Q: What surface of the target, alkyl hydroperoxide reductase from Betaproteobacteria, does this nanobody cover?

Target: MLAASAFKGKPLLLNFWATWCPPCVEELPLIDNFFLQNKAKGWQVLALAVDQAAPVTRFLTQSPLSFSVALAGFPGVEVSKSLGNSSGALPFTVVFGSSGHVLHRKMGKLTADDLGVWVSLPV

Starting binder: QLQLVESGGGLVQAGGSLRLSCTASGSTLLMGWFRQGPGKEREFVASIRTATGITYYVDSVKGRFTISRDNAKNTLYLQMNSLKSEDTAVYYCAAYSEGTDYSELHWGKGTRVTVSS

A: It covers a largely nonpolar patch around target Trp20, Phe74 and Leu90, bordered by Asp51, Lys81 and Lys109. Numbering is sequential along each chain, not by an antibody scheme. All structures and effects here are computed predictions, not measurements.

Q: Binder Leu30, in CDR1, rests against target Trp20 and Phe74. Does L30G strengthen or weaken the complex?

A: It is predicted to weaken it, so Leu30 stays. The mutant has no reliable pose, but glycine probably sacrifices the nonpolar cover for both rings.

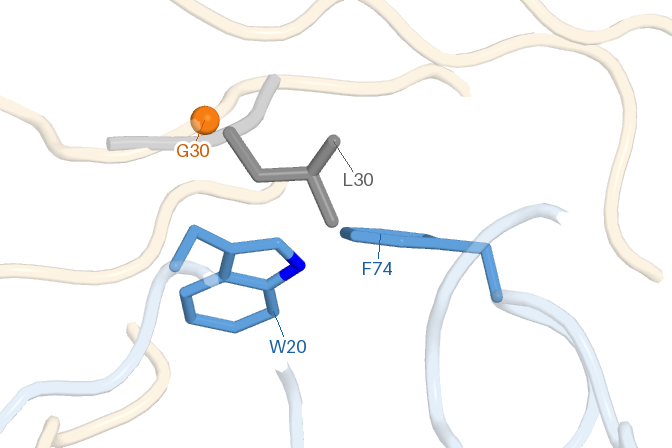
L30G beside target Trp20 and Phe74, with the old side chain gray, the new one orange and target residues blue. Dashes in these pictures mark polar contacts in a single prediction; the text follows the consensus of the predictions, so the two can differ.

Q: Binder Ile54, in CDR2, only grazes target Gln52. How does I54L affect binding strength?

A: Predicted strength increases, and I54L joins the parent sequence, on which subsequent mutants are built. Leu54 lies against target Pro55, perhaps because branching farther from the backbone suits the reach to that ring.

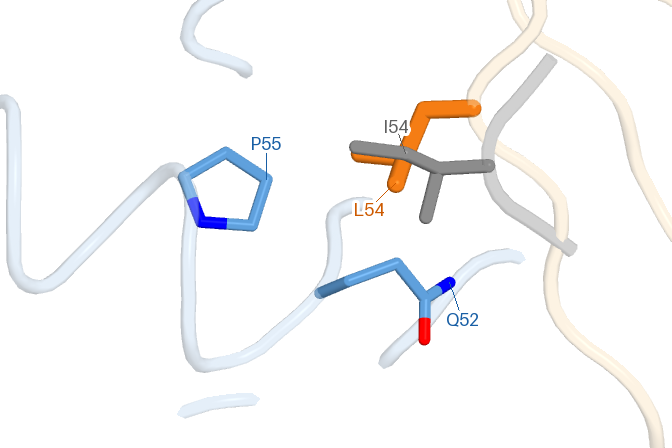
I54L with target Gln52 and Pro55.

Q: Binder Gly32 lightly brushes target Phe74. What does G32K do to binding?

A: It greatly weakens predicted binding and is dropped. No dependable pose emerges; a long, charged side chain may not fit beside the aromatic ring.

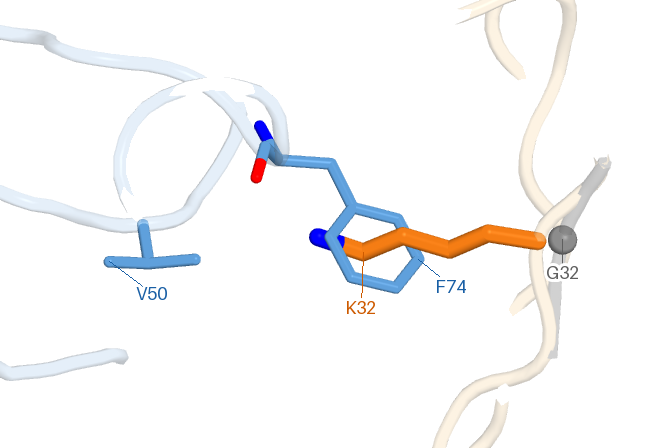
G32K overlaid on the parent pose, with target Val50 and Phe74.

Q: Binder Ser103, in CDR3, shares a backbone-to-backbone hydrogen bond with target Leu90. Is S103D an improvement or a regression?

A: A large predicted regression, so the parent sequence stands. The binder's placement becomes uncertain, possibly because burying a carboxylate in these mostly nonpolar surroundings is costly.

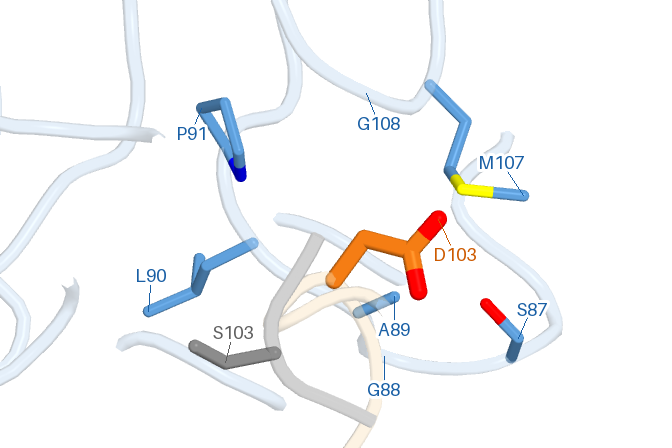
S103D overlaid on the parent pose, with target Ala89, Leu90, Pro91 and Met107.

Q: Binder Tyr96, also in CDR3, touches target Trp20, Phe74 and Leu90 and hydrogen-bonds to the Gly88 backbone. Would Y96L be an upgrade?

A: No, a steep predicted downgrade, without a convincing pose. Tyr96 stays. Leucine lacks both the broad ring and the hydroxyl, and either loss could matter.

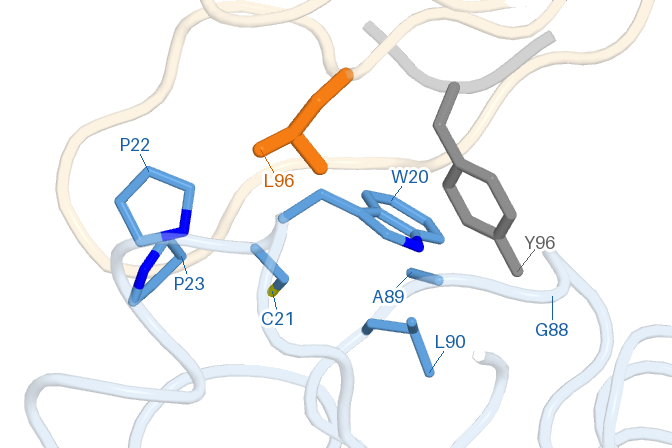
Y96L with target Trp20, Gly88 and Leu90.

Q: Binder Arg49 forms a salt bridge with target Asp51, hydrogen-bonds to Thr19 and leans on Trp20 and Pro55. Does R49K strengthen or weaken the complex?

A: It sharply weakens the modelled complex and is not kept. No clear pose remains. Positive charge alone is apparently insufficient, and lysine may fit poorly where arginine's flat end sits.

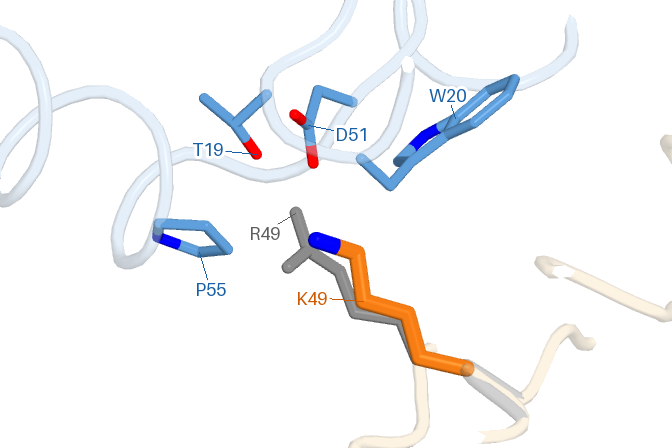
R49K overlaid on the parent pose, with target Thr19, Trp20, Asp51 and Pro55.

Q: Back at binder Ser103, with its backbone bond to target Leu90, what is the impact of S103A?

A: Predicted binding strength increases greatly, and S103A enters the parent sequence. The backbone bond persists. Binder Leu29 and Glu98 now meet target Pro22, and binder Asp101 settles against target Lys109, while binder Tyr102 leaves target Ala89. Removing a hydroxyl from a nonpolar spot may let the loop seat better.

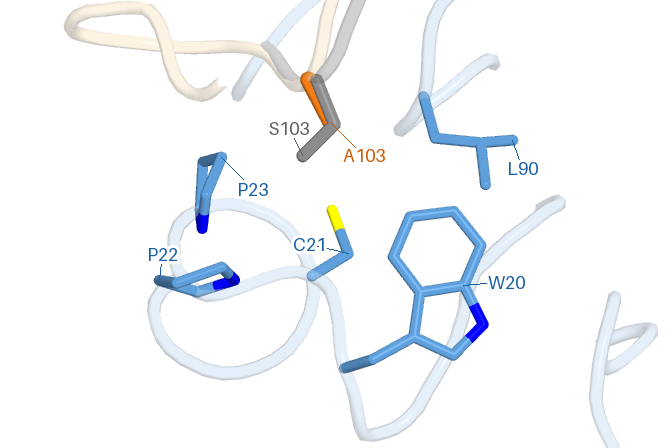
S103A with target Trp20, Cys21, Pro22, Pro23 and Leu90.

Q: Binder Arg49 still contacts target Thr19, Trp20, Asp51 and Pro55. What does R49T do to binding?

A: Nothing notable in the prediction, and Arg49 stays. Threonine merely skims target Trp20, so the salt bridge seems dispensable here. The contacts do not explain why lysine fares so much worse, though that mutant has a different parent, lacking Ala103.

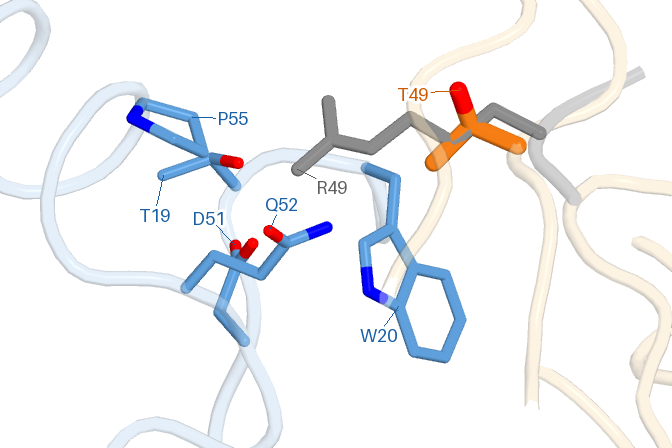
R49T with target Thr19, Trp20, Asp51 and Pro55.

Q: Binder Leu105 sits against target Gly88. Is L105D an improvement or a regression?

A: A large computed regression, so Leu105 remains. Aspartate touches target Val77 and Gly88 and forms a salt bridge with Lys81, and binder Tyr102 regains target Ala89. However, binder Leu29 and Glu98 lose target Pro22, and binder Asp101 loses its backbone bond to target Lys109. The new bridge probably cannot repay shifting the loop and stripping water from a charge.

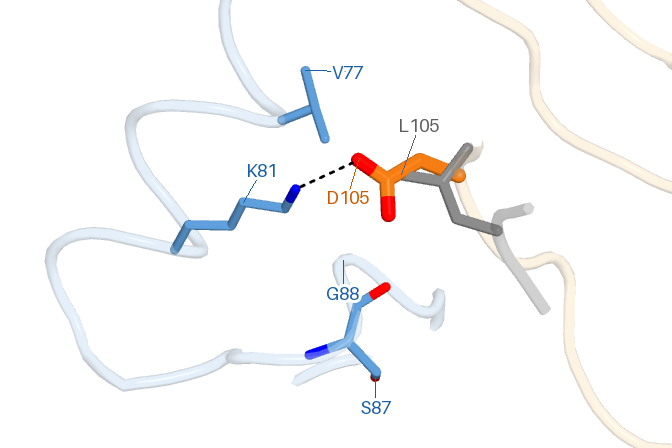
L105D with target Val77, Lys81, Ser87 and Gly88.

Q: Suppose binder Leu30, on target Trp20 and Phe74, takes the replacement L30I. Is that an upgrade?

A: No, more of a wash in predicted binding, and leucine is retained. Isoleucine meets both rings too. Alongside the glycine result, this suggests that nonpolar bulk matters more than exact shape.

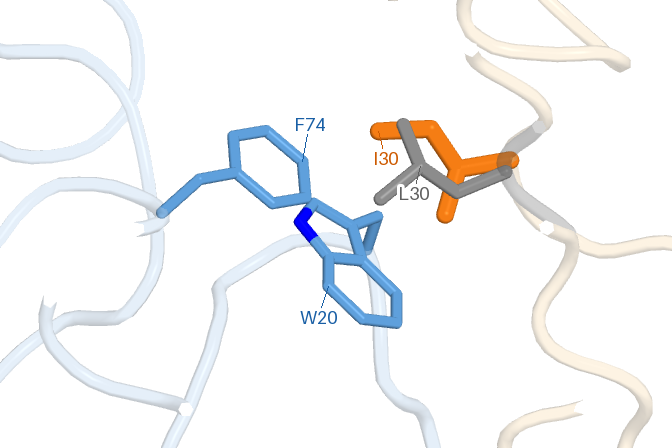
L30I with target Trp20 and Phe74.

Q: Binder Ala103 bonds through its backbone to target Leu90. Does A103L strengthen or weaken the complex?

A: Neither, as modelled, so alanine stays. Leucine keeps the bond and reaches target Trp20, Cys21 and Pro23, while binder Phe34 gains target Glu78. Binder Leu29 and Glu98 leave target Pro22, and binder Asp101 no longer rests against target Lys109. These changes may cancel, with either nonpolar residue suiting the site.

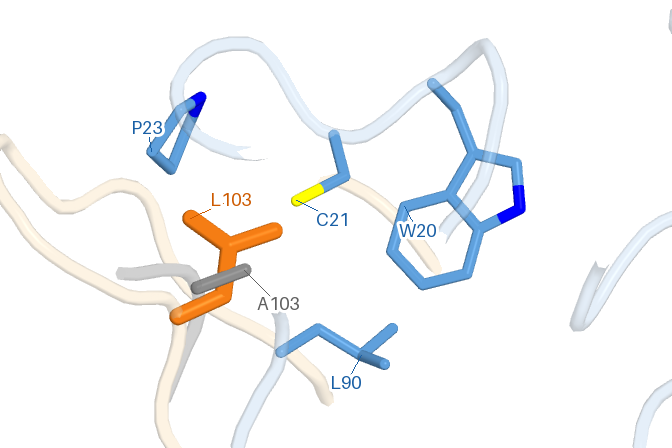
A103L with target Trp20, Cys21, Pro23 and Leu90.

Q: Binder Tyr56 lies against target Gln52 and Phe74. How does Y56Q affect binding strength?

A: Predicted strength is essentially unaffected, and Tyr56 remains. Glutamine keeps target Gln52 and hydrogen-bonds to the Phe74 backbone. Binder Phe34, Tyr102 and Ala103 gain target Val77, Gly108 and Cys21, respectively. That may offset losing the contact with target Pro22 from binder Leu29, and hydrogen bonds to target Thr19 and Lys109.

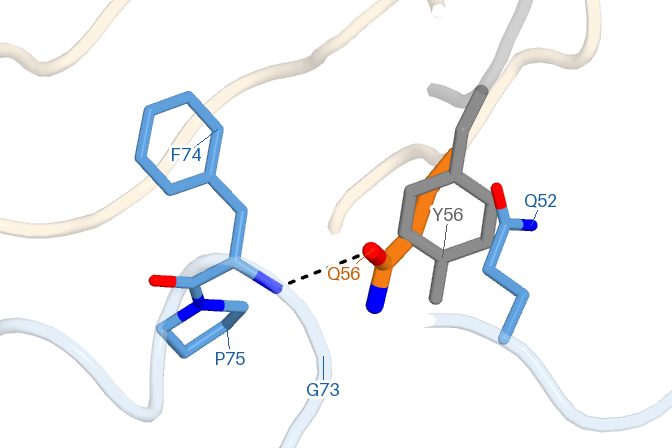
Y56Q with target Gln52, Gly73, Phe74 and Pro75.

Q: Binder Glu98 touches target Pro22. What does E98R do to binding?

A: Predicted binding holds steady, and the parent sequence is unchanged. Arginine also touches that proline, although binder Asp101 loses its packing against target Lys109. The sign of the charge seems unimportant here.

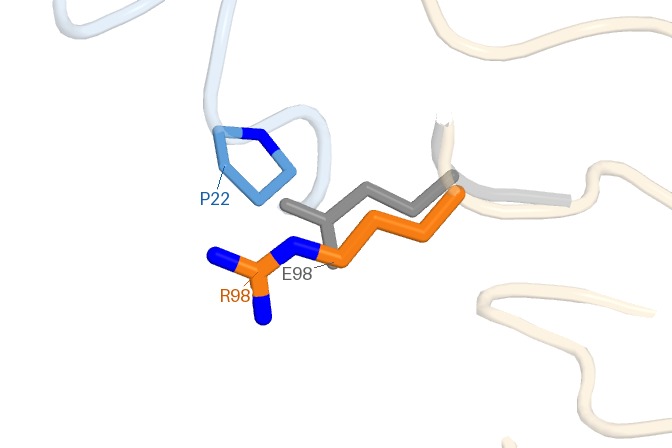
E98R with target Pro22.

Q: The backbone of binder Thr55 hydrogen-bonds to target Gln52. Is T55S an improvement or a regression?

A: Neither; it is predicted to perform on par and is not adopted. Serine makes no lasting target contact, suggesting that the bond contributes little.

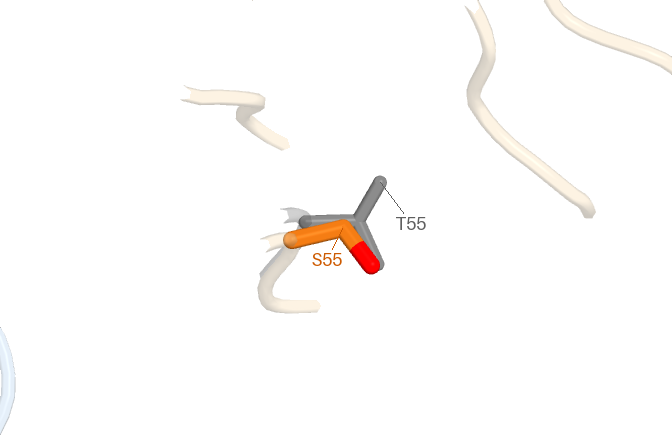
T55S, with no target residue near enough to draw.

Q: Binder Asp101 meets target Lys109 through packing, a salt bridge and a bond between backbones. Would D101Y be an upgrade?

A: No, computed binding is about level, and Asp101 stays. Tyrosine keeps only the backbone bond, so the charge pair appears optional.

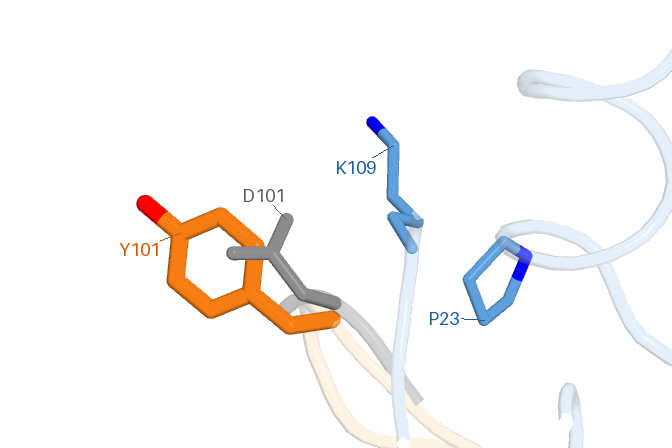
D101Y with target Pro23 and Lys109.

Q: Binder Tyr96 now contacts target Trp20, Val77 and Leu90, still bonding to the Gly88 backbone. Does Y96D strengthen or weaken the complex?

A: It is predicted to weaken it severely and is discarded. There is no trustworthy pose, but a short, charged side chain probably suits this nonpolar patch poorly.

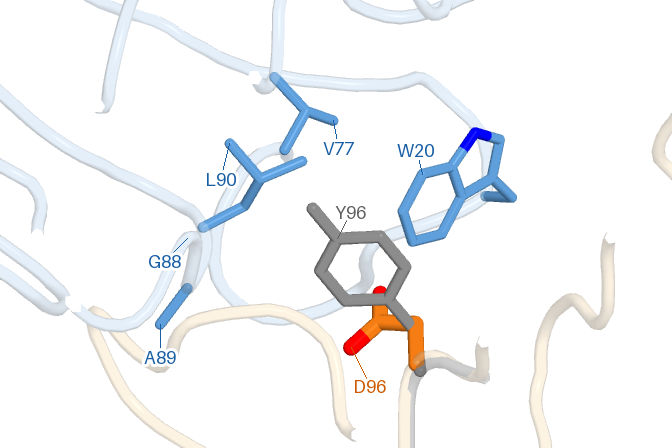
Y96D overlaid on the parent pose, with target Trp20, Val77, Gly88 and Leu90.

Q: Starting from those same Tyr96 contacts, what is the impact of Y96V?

A: Predicted binding strength falls steeply, with no settled pose, and tyrosine is retained. As with leucine, being nonpolar seems insufficient without tyrosine's reach, ring or hydroxyl.

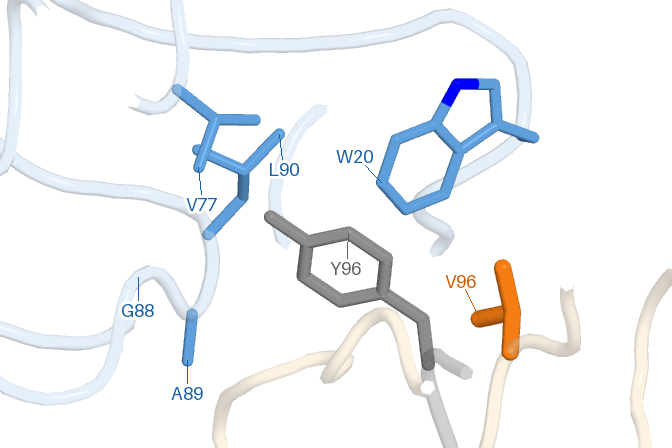
Y96V with target Trp20, Val77, Gly88 and Leu90.

Q: Binder Gly99, in CDR3, has no consistent target contact. What does G99R do to binding?

A: It strengthens predicted binding and joins the parent sequence. Arginine only brushes target Pro23, so contacts hardly explain the gain. Replacing a flexible glycine might steady the loop.

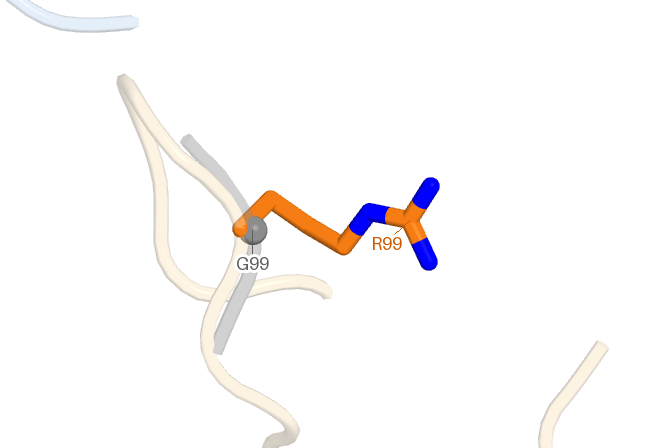
G99R, with no target residue near enough to draw.

Q: Which design ranks best overall?

A: The I54L+G99R+S103A mutant, which has a confidently modelled interface and is predicted to bind far better than the start.

Its sequence: QLQLVESGGGLVQAGGSLRLSCTASGSTLLMGWFRQGPGKEREFVASIRTATGLTYYVDSVKGRFTISRDNAKNTLYLQMNSLKSEDTAVYYCAAYSERTDYAELHWGKGTRVTVSS

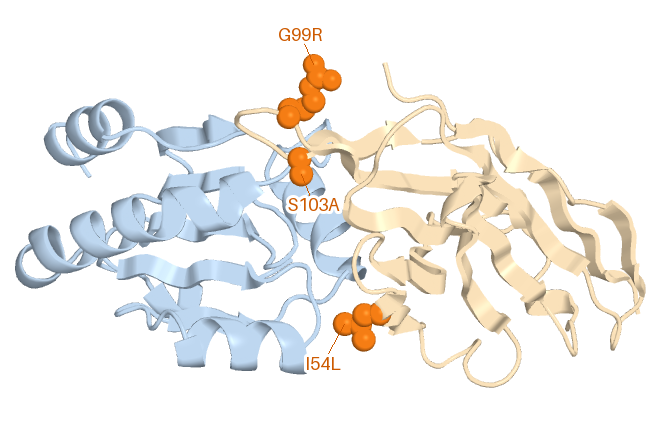
The whole final complex, with the target pale blue, the binder pale orange and the side chains of I54L+G99R+S103A as orange spheres.

Q: What does this target want from a binder?

A: The predictions favor nonpolar cover over target Trp20, Phe74 and Leu90. On the binder, that means tyrosine at 96, which also bonds to the target Gly88 backbone, leucine or isoleucine at 30, and alanine or leucine at 103, paired through its backbone with target Leu90. They also favor binder Gly32, Leu54, Arg99 and Leu105. Binder positions 55, 56, 98 and 101 each tolerate the replacement tried, and 49 accepts threonine with Ala103 present.

They disfavor aspartate at binder 96, 103 or 105, lysine at 32 or 49, glycine at 30, and leucine or valine at 96. Even an added salt bridge need not improve predicted binding.